An arginine on one helix of the target, an ABM domain-containing protein, stands between a pair of aspartates and a broad hydrophobic patch. The binder set against this surface is a 120-residue nanobody, with both chains numbered sequentially rather than by an antibody scheme. All structures and outcomes here are computed, so they are plausible predictions that no measurement has confirmed.

Target sequence: MWAVTRSIKFQNKLAKEAIINALKSRSKDMFQDGDMIIRAFTNVTENSIEIFHLFKNKEYVNKQRAGWTNQFWQDIREMGGTVSFTEGECEVEYSPRIDLKDFSKIE

Starting binder: QVKLQQSGGGLVQPGGSLRLSCAASESSPYLVFNGWYRQAPGNQRELVATIKSDGKPGYADSVKGRFTISRDNAKNTVYLQMNNLEPGDTAVYYCNLLENVRTRGLTFYWGQGTQVTVSS

This is the structural model for those sequences.
Amino acid sequence: MWAVTRSIKFQNKLAKEAIINALKSRSKDMFQDGDMIIRAFTNVTENSIEIFHLFKNKEYVNKQRAGWTNQFWQDIREMGGTVSFTEGECEVEYSPRIDLKDFSKIE
Amino acid sequence: QVKLQQSGGGLVQPGGSLRLSCAASESSPYLVFNGWYRQAPGNQRELVATIKSDGKPGYADSVKGRFTISRDNAKNTVYLQMNNLEPGDTAVYYCNLLENVRTRGLTFYWGQGTQVTVSS
């Protein structure tokens, strides 16, 4: 599995809410057709968020990354924000009280 | 490719009003008006007003009560009504459209910019 974590600082709370709402507008499609397994949003501060994505493998991340441009990151900076990310191979551990069989339905 | 055409703006005295317009060349369920930004010389762009898909507006504190964002879905156009303008509102105003494409993620589209100058 492959994980990508994005850290985003926004100029203000209004900008944070706008971008997060836009990201969530396609959540169903991203899980079903975009090969995303898990996405988690951590509200780090009022003006910042950390977004964790788990994909089946790096190939699925590369398909998504091909849509991302330097202009998107330049736009975030022009709006007074910052964007950074980390990525790598990911091994998942989970609570024995979670039914992992639901993940096996990802086609 | 979607294009944004802005109109309105200009020079106005303090206390005056202006209405900005931003028309998108196409619509789709994946294209969503985000709102209006402004940029004064030497500053970064500031988000001043948003409009959600359900029509709910949001405003920066600096413009709340003076600016009103609205949308005409039939014309695929978003508006910014700016009342009681102050010299601090002088900036280039940009409308912003987001495209959330399954294979690309978020893509920003910007209007060409509209100068608003508030000066006596």

Initially, binder CDR3 meets target R26 and D33 through N100 and R102, and covers the hydrophobic patch with L106 and F108. Framework residues lie against target L14, A15 and M79. Every change is made in the binder.

## Variant 1: V32I, K52R, N100A

V32 in CDR1 has no steady contact, and K52 in CDR2 grazes target N21. N100 hydrogen-bonds to the backbone of target A22 and rests on R26. In the V32I/K52R/N100A variant, predicted recognition improves over the start, making this the running best.

A100 keeps its packing and backbone hydrogen bond with target R26 but loses the bond to A22. I32 brushes target A22 and S25, R52 remains marginal, and binder L47 and L98 gain contacts with target Q11 and I19, respectively. No single change can be credited.

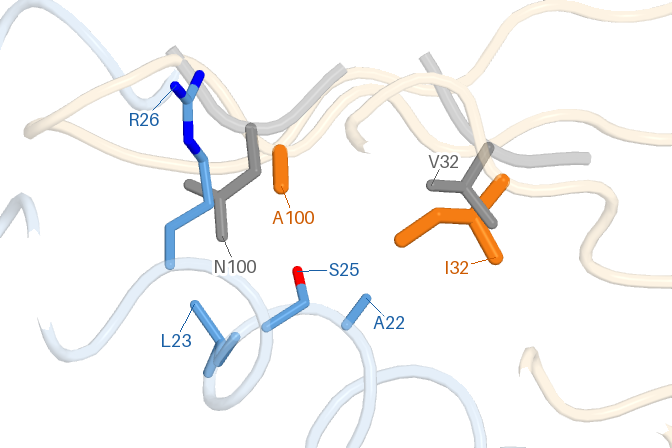
N100A and V32I beside target A22, L23, S25 and R26, with old side chains gray, new ones orange and target residues blue. Each close-up shows one of several predicted models, with close polar atoms joined by dashes; the text goes by what most predictions agree on, which may be fewer bonds.

## Variant 2: L98Y

L98 in CDR3 lies against target I19 and A22. The L98Y variant is predicted to lose affinity and is dropped. Tyrosine keeps only the A22 contact, the binder shifts, and backbone hydrogen bonds to target Q11 and R26 disappear. The ring may be too bulky here.

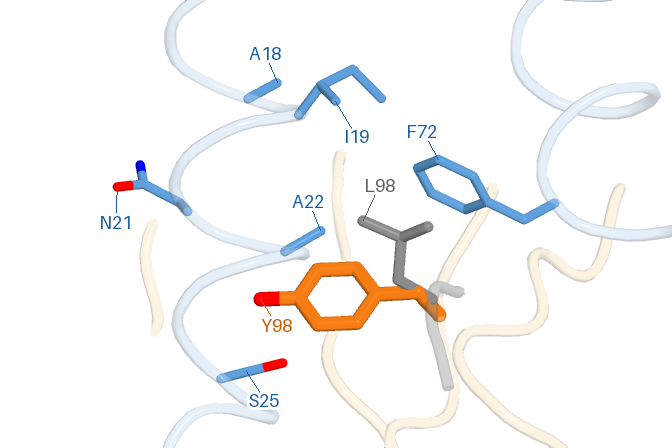
L98Y near target I19, A22 and F72.

## Variant 3: Y30K, G58L, Y59W

Y30 in CDR1 rests on target R26, while G58 and Y59 in CDR2 skim target L14. With Y30K, G58L and Y59W, modelled recognition is poorer, and the running best stands. The binder cannot be placed reliably, so contacts offer no explanation.

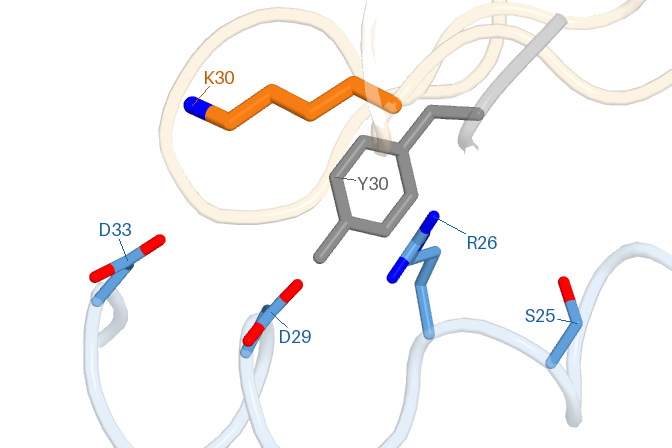
Y30K with target S25, R26, D29 and D33.

## Variant 4: S53G

S53 in CDR2 makes no lasting contact with the target. S53G is predicted to stabilize the complex and is carried forward.

Glycine makes no steady contact either, but the binder settles differently. Its F33 meets target A18, Q44 hydrogen-bonds to target Q11, and the L47 backbone switches from target Q11 to N12. Binder Y30 leaves target R26, and R45 loses its backbone bond to target Q11. Glycine's backbone freedom may permit this rearrangement.

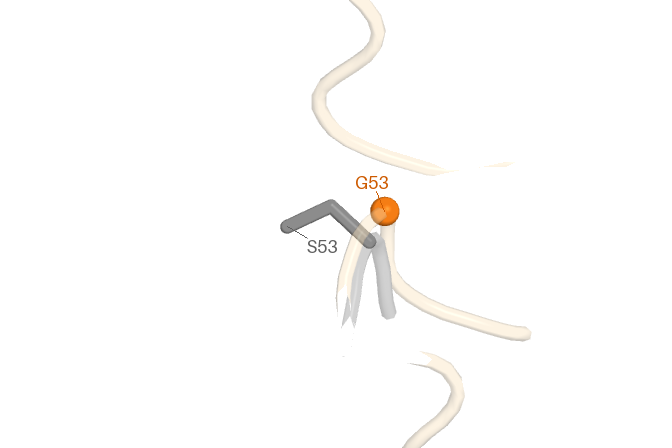
S53G, with the old binder laid onto the new pose and no target residue close enough to draw.

## Variant 5: I32P, R52K, Y59F

Binder I32 now sits against target A22, while R52 and Y59 graze target N21 and L14. With I32P, R52K and Y59F, computed affinity falls far below the running best, which stays.

P32 has no steady contact, K52 and F59 remain marginal, and framework contacts with target M79 and G80 are lost, although a few others form. Proline may distort CDR1, but its effect is not isolated from the two conservative changes.

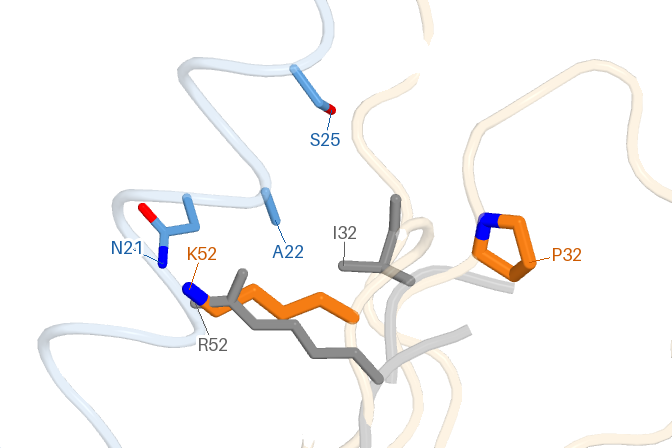
I32P and R52K near target N21, A22 and S25.

## Variant 6: L106Y

L106 in CDR3 nestles among target A22, L23, R26, W68 and F72. In the L106Y variant, predicted recognition about equals that of the running best, so leucine stays. Tyrosine keeps these partners and hydrogen-bonds to the backbone of target A22 and L23. Packing lost elsewhere, on target I76 and M79, may offset the gain, as may the cost of burying a hydroxyl.

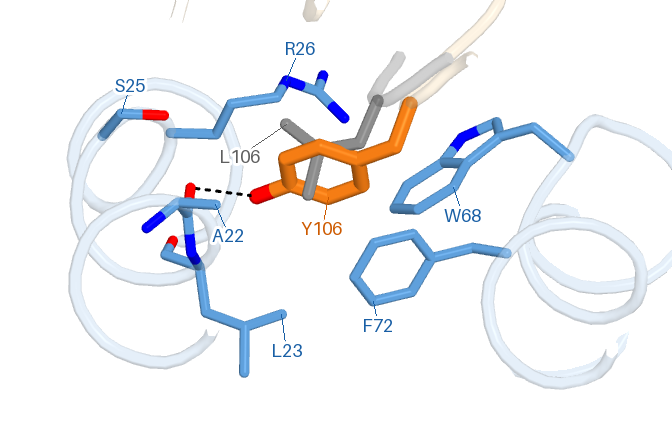
L106Y among target A22, L23, R26, W68 and F72.

## Variant 7: Y30N

Binder Y30 has no steady partner in the current pose. The Y30N variant is expected to keep its affinity and is not adopted. Asparagine also finds no partner, which probably explains the tolerance.

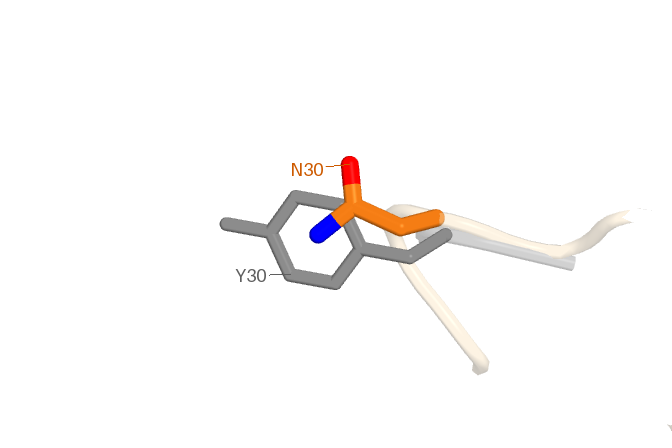
Y30N, with no target residue near enough to show.

## Variant 8: R102Y

R102 in CDR3 forms a salt bridge with target D33. With R102Y, modelled recognition is poorer, and arginine is retained. Tyrosine leans on target M30 instead, a neutral contact that apparently cannot replace the charge pair.

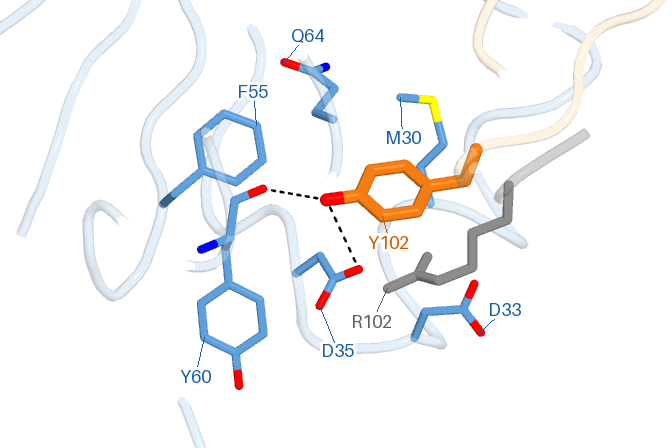
R102Y near target M30, D33 and D35, with the old binder laid onto the new pose.

## Variant 9: R52M, Y59D, F108L

Binder R52 and Y59 lightly touch target N21 and L14, while F108 in CDR3 covers target F72, D75, I76 and M79. Together, R52M, Y59D and F108L are predicted to destabilize the complex and are discarded.

M52 settles against target N21 and D59 stays peripheral, but L108 no longer reaches target F72 or I76. That lost hydrophobic packing is a plausible cause, though this variant cannot separate the changes.

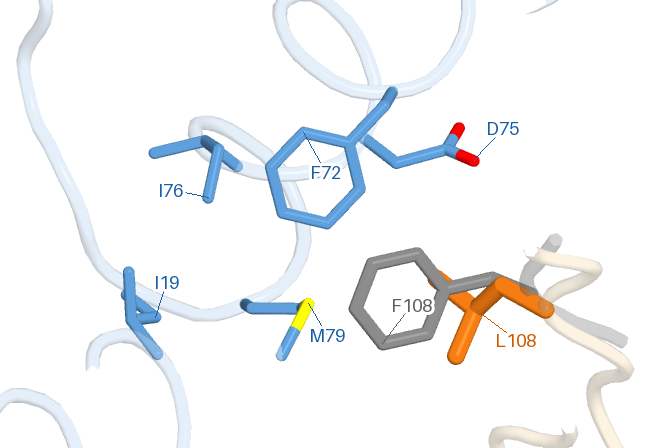
F108L against target F72, D75, I76 and M79.

## Variant 10: Y59M, G105W, L106W

Binder Y59 skims target L14, G105 in CDR3 skims target R26 and W68, and L106 spans from target A22 and L23 to W68 and F72. With Y59M, G105W and L106W, computed affinity declines, leaving the running best in place.

M59 remains marginal and W105 lies on target G67 and W68, but W106 loses target A22 and L23. Adjacent tryptophans may be too large to let the loop seat fully.

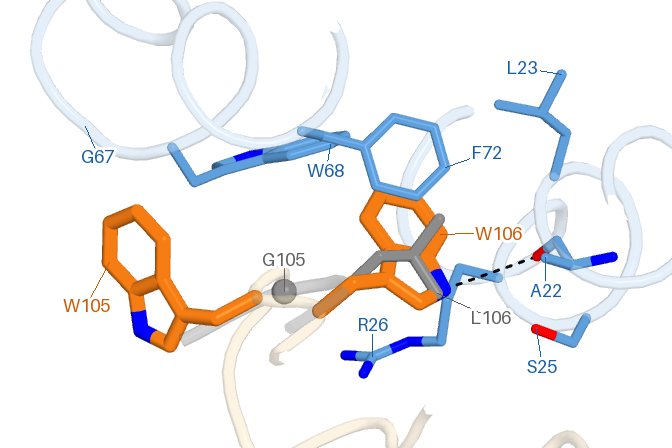
L106W and G105W with target A22, L23, G67 and W68.

## Variant 11: G58K

G58 in CDR2 only brushes target L14. In the G58K variant, predicted recognition is level with the running best, and glycine stays. Lysine forms a salt bridge with target E17, but at the rim of the interface the cost of shedding water and ordering a long side chain may cancel the benefit.

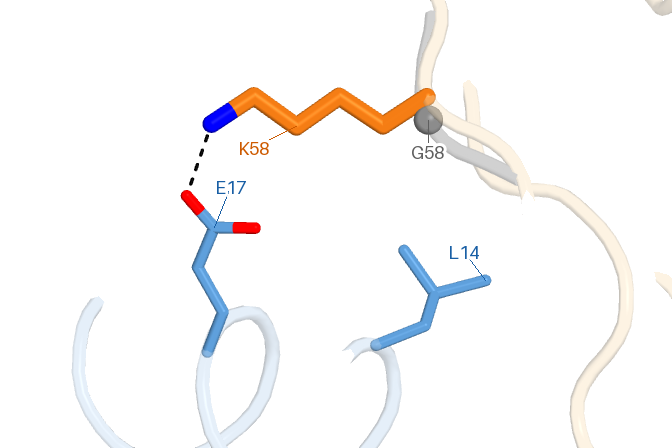
G58K beside target L14 and E17.

## Variant 12: L106F

Binder L106 contacts target A22, L23, R26, W68 and F72. The L106F variant roughly keeps its modelled affinity and is not taken forward. Phenylalanine touches the same residues, and the binder's R104 backbone gains a hydrogen bond to target W68. The pocket seems to accept a single ring about as readily as leucine.

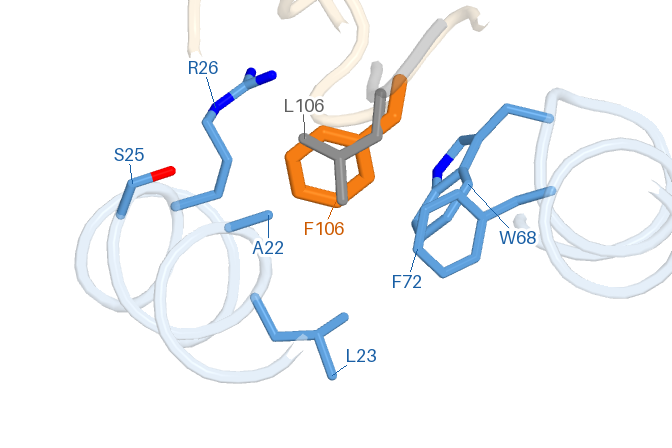
L106F among target A22, L23, R26, W68 and F72.

## Variant 13: R102D

Binder R102 pairs with target D33. With R102D, predicted recognition is far poorer, and the change is rejected. Aspartate finds no steady contact and the binder shifts, losing contacts with target Q11, A18 and G80 while gaining others. Repulsion from target D29 and D33 would explain why an acid fares worse here than neutral tyrosine.

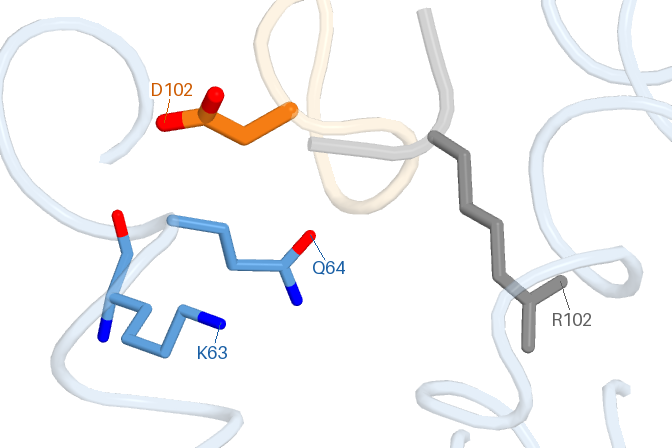
R102D near target K63 and Q64, with the old binder laid onto the new pose.

## Variant 14: L106V

Binder L106 bridges the target helix bearing A22 and L23 and the one bearing W68 and F72. L106V is predicted to destabilize the complex, so leucine remains. Valine holds target R26, W68 and F72 but misses A22 and L23. It is probably too short to span the pocket.

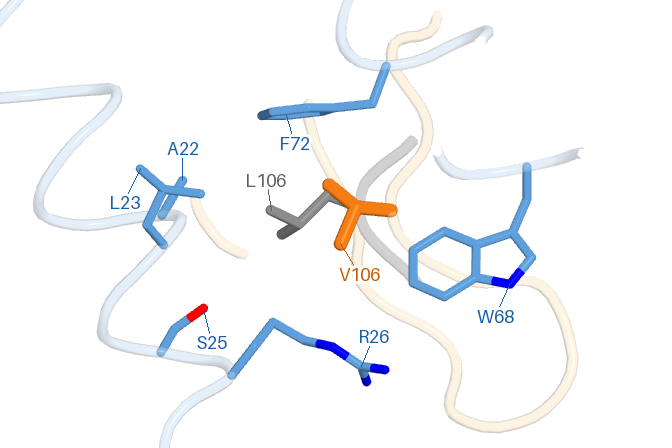
L106V with target A22, L23, R26, W68 and F72.

## Variant 15: A100N

A100 in CDR3 makes only glancing contact with target S25 and R26, and A100N restores the starting residue. Computed affinity improves, and this variant becomes the running best.

Asparagine hydrogen-bonds to target S25, including its backbone, and to R26, against which it also packs. Binder F33 gains contact with target I19, and R102 with target D29. The amide likely satisfies polar groups that a methyl cannot, suggesting that variant 1 may have improved despite N100A, although the pose has since changed.

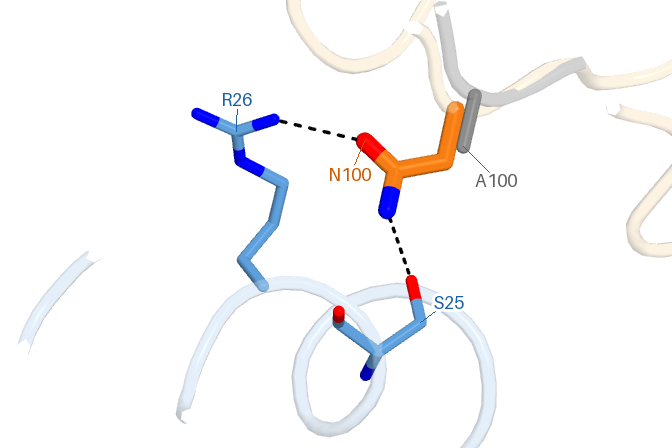
A100N beside target S25 and R26.

## Variant 16: N100I, G105S, L106K

Binder N100 bonds to target S25 and R26, G105 grazes target R26 and W68, and L106 fills the hydrophobic pocket. In the N100I/G105S/L106K variant, predicted recognition is far poorer than in the running best, which is kept.

I100 touches target R26 and W68 without hydrogen bonds, S105 remains marginal, and K106 has no steady contact. Binder R102 also loses a salt bridge with target D29. Removing the amide and offering a charge to a nonpolar pocket probably both contribute.

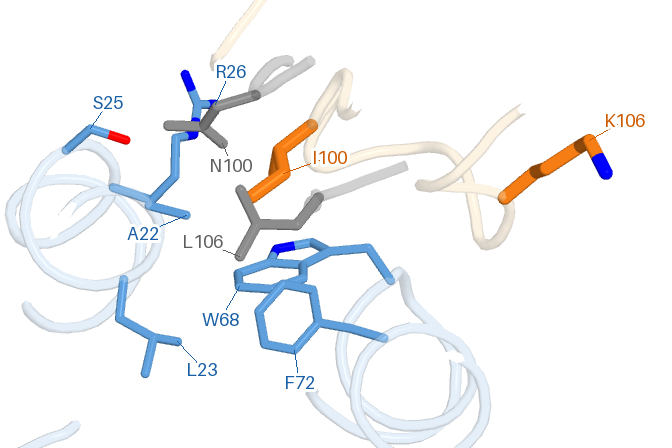
N100I and L106K near target S25, R26, W68 and F72.

## Variant 17: F108L

Binder F108 lies across target F72, D75, I76 and M79. The F108L variant is predicted to lose affinity, and phenylalanine stays. Leucine again loses target F72 and I76, and binder F33 parts from target I19. Now isolated, the change suggests that this surface needs the breadth of the ring.

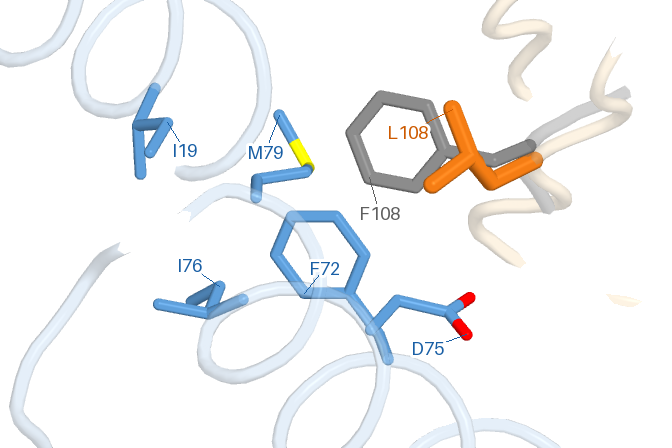
F108L with target I19, F72, D75, I76 and M79.

## The final design and what the predictions favor

The overall best is variant 15, which carries V32I, K52R and S53G. It is predicted to be far better than the start, and its interface is modelled with confidence.

Final binder: QVKLQQSGGGLVQPGGSLRLSCAASESSPYLIFNGWYRQAPGNQRELVATIRGDGKPGYADSVKGRFTISRDNAKNTVYLQMNNLEPGDTAVYYCNLLENVRTRGLTFYWGQGTQVTVSS

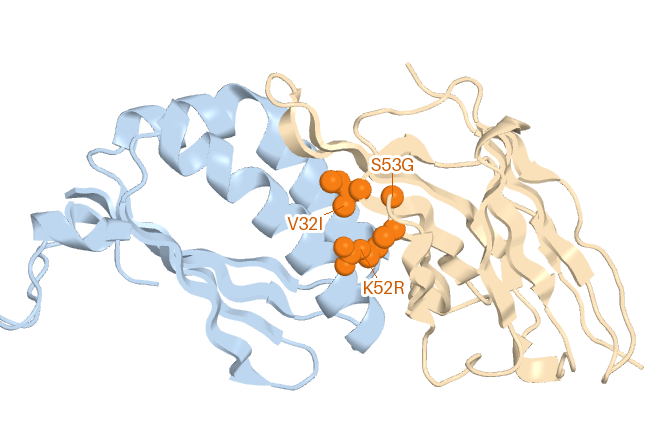
The whole final complex, with the target pale blue, the binder pale orange and side chains that differ from the start as orange spheres.

The predictions favor a CDR3 that matches both the polar and the hydrophobic parts of the site. Asparagine at binder position 100 bonds to target S25 and R26, and arginine at 102 pairs with target D29 and D33. Position 106 needs a largely nonpolar side chain that reaches target A22 and L23, with leucine, phenylalanine and tyrosine about equal. At 108, phenylalanine covers target F72 and I76 where leucine cannot.

Around this core, the favored pose has glycine at binder position 53, I32 and F33 against target A18, I19 and A22, and the framework over target Q11, L14 and M79. An added salt bridge at position 58 brings no clear benefit. The predictions disfavor tyrosine at 98, shorter side chains at 106 or 108, and losing or especially reversing the charge at 102. Proline at 32, isoleucine at 100, and tryptophan or lysine at 106 are also suspect, though each appears only alongside other changes.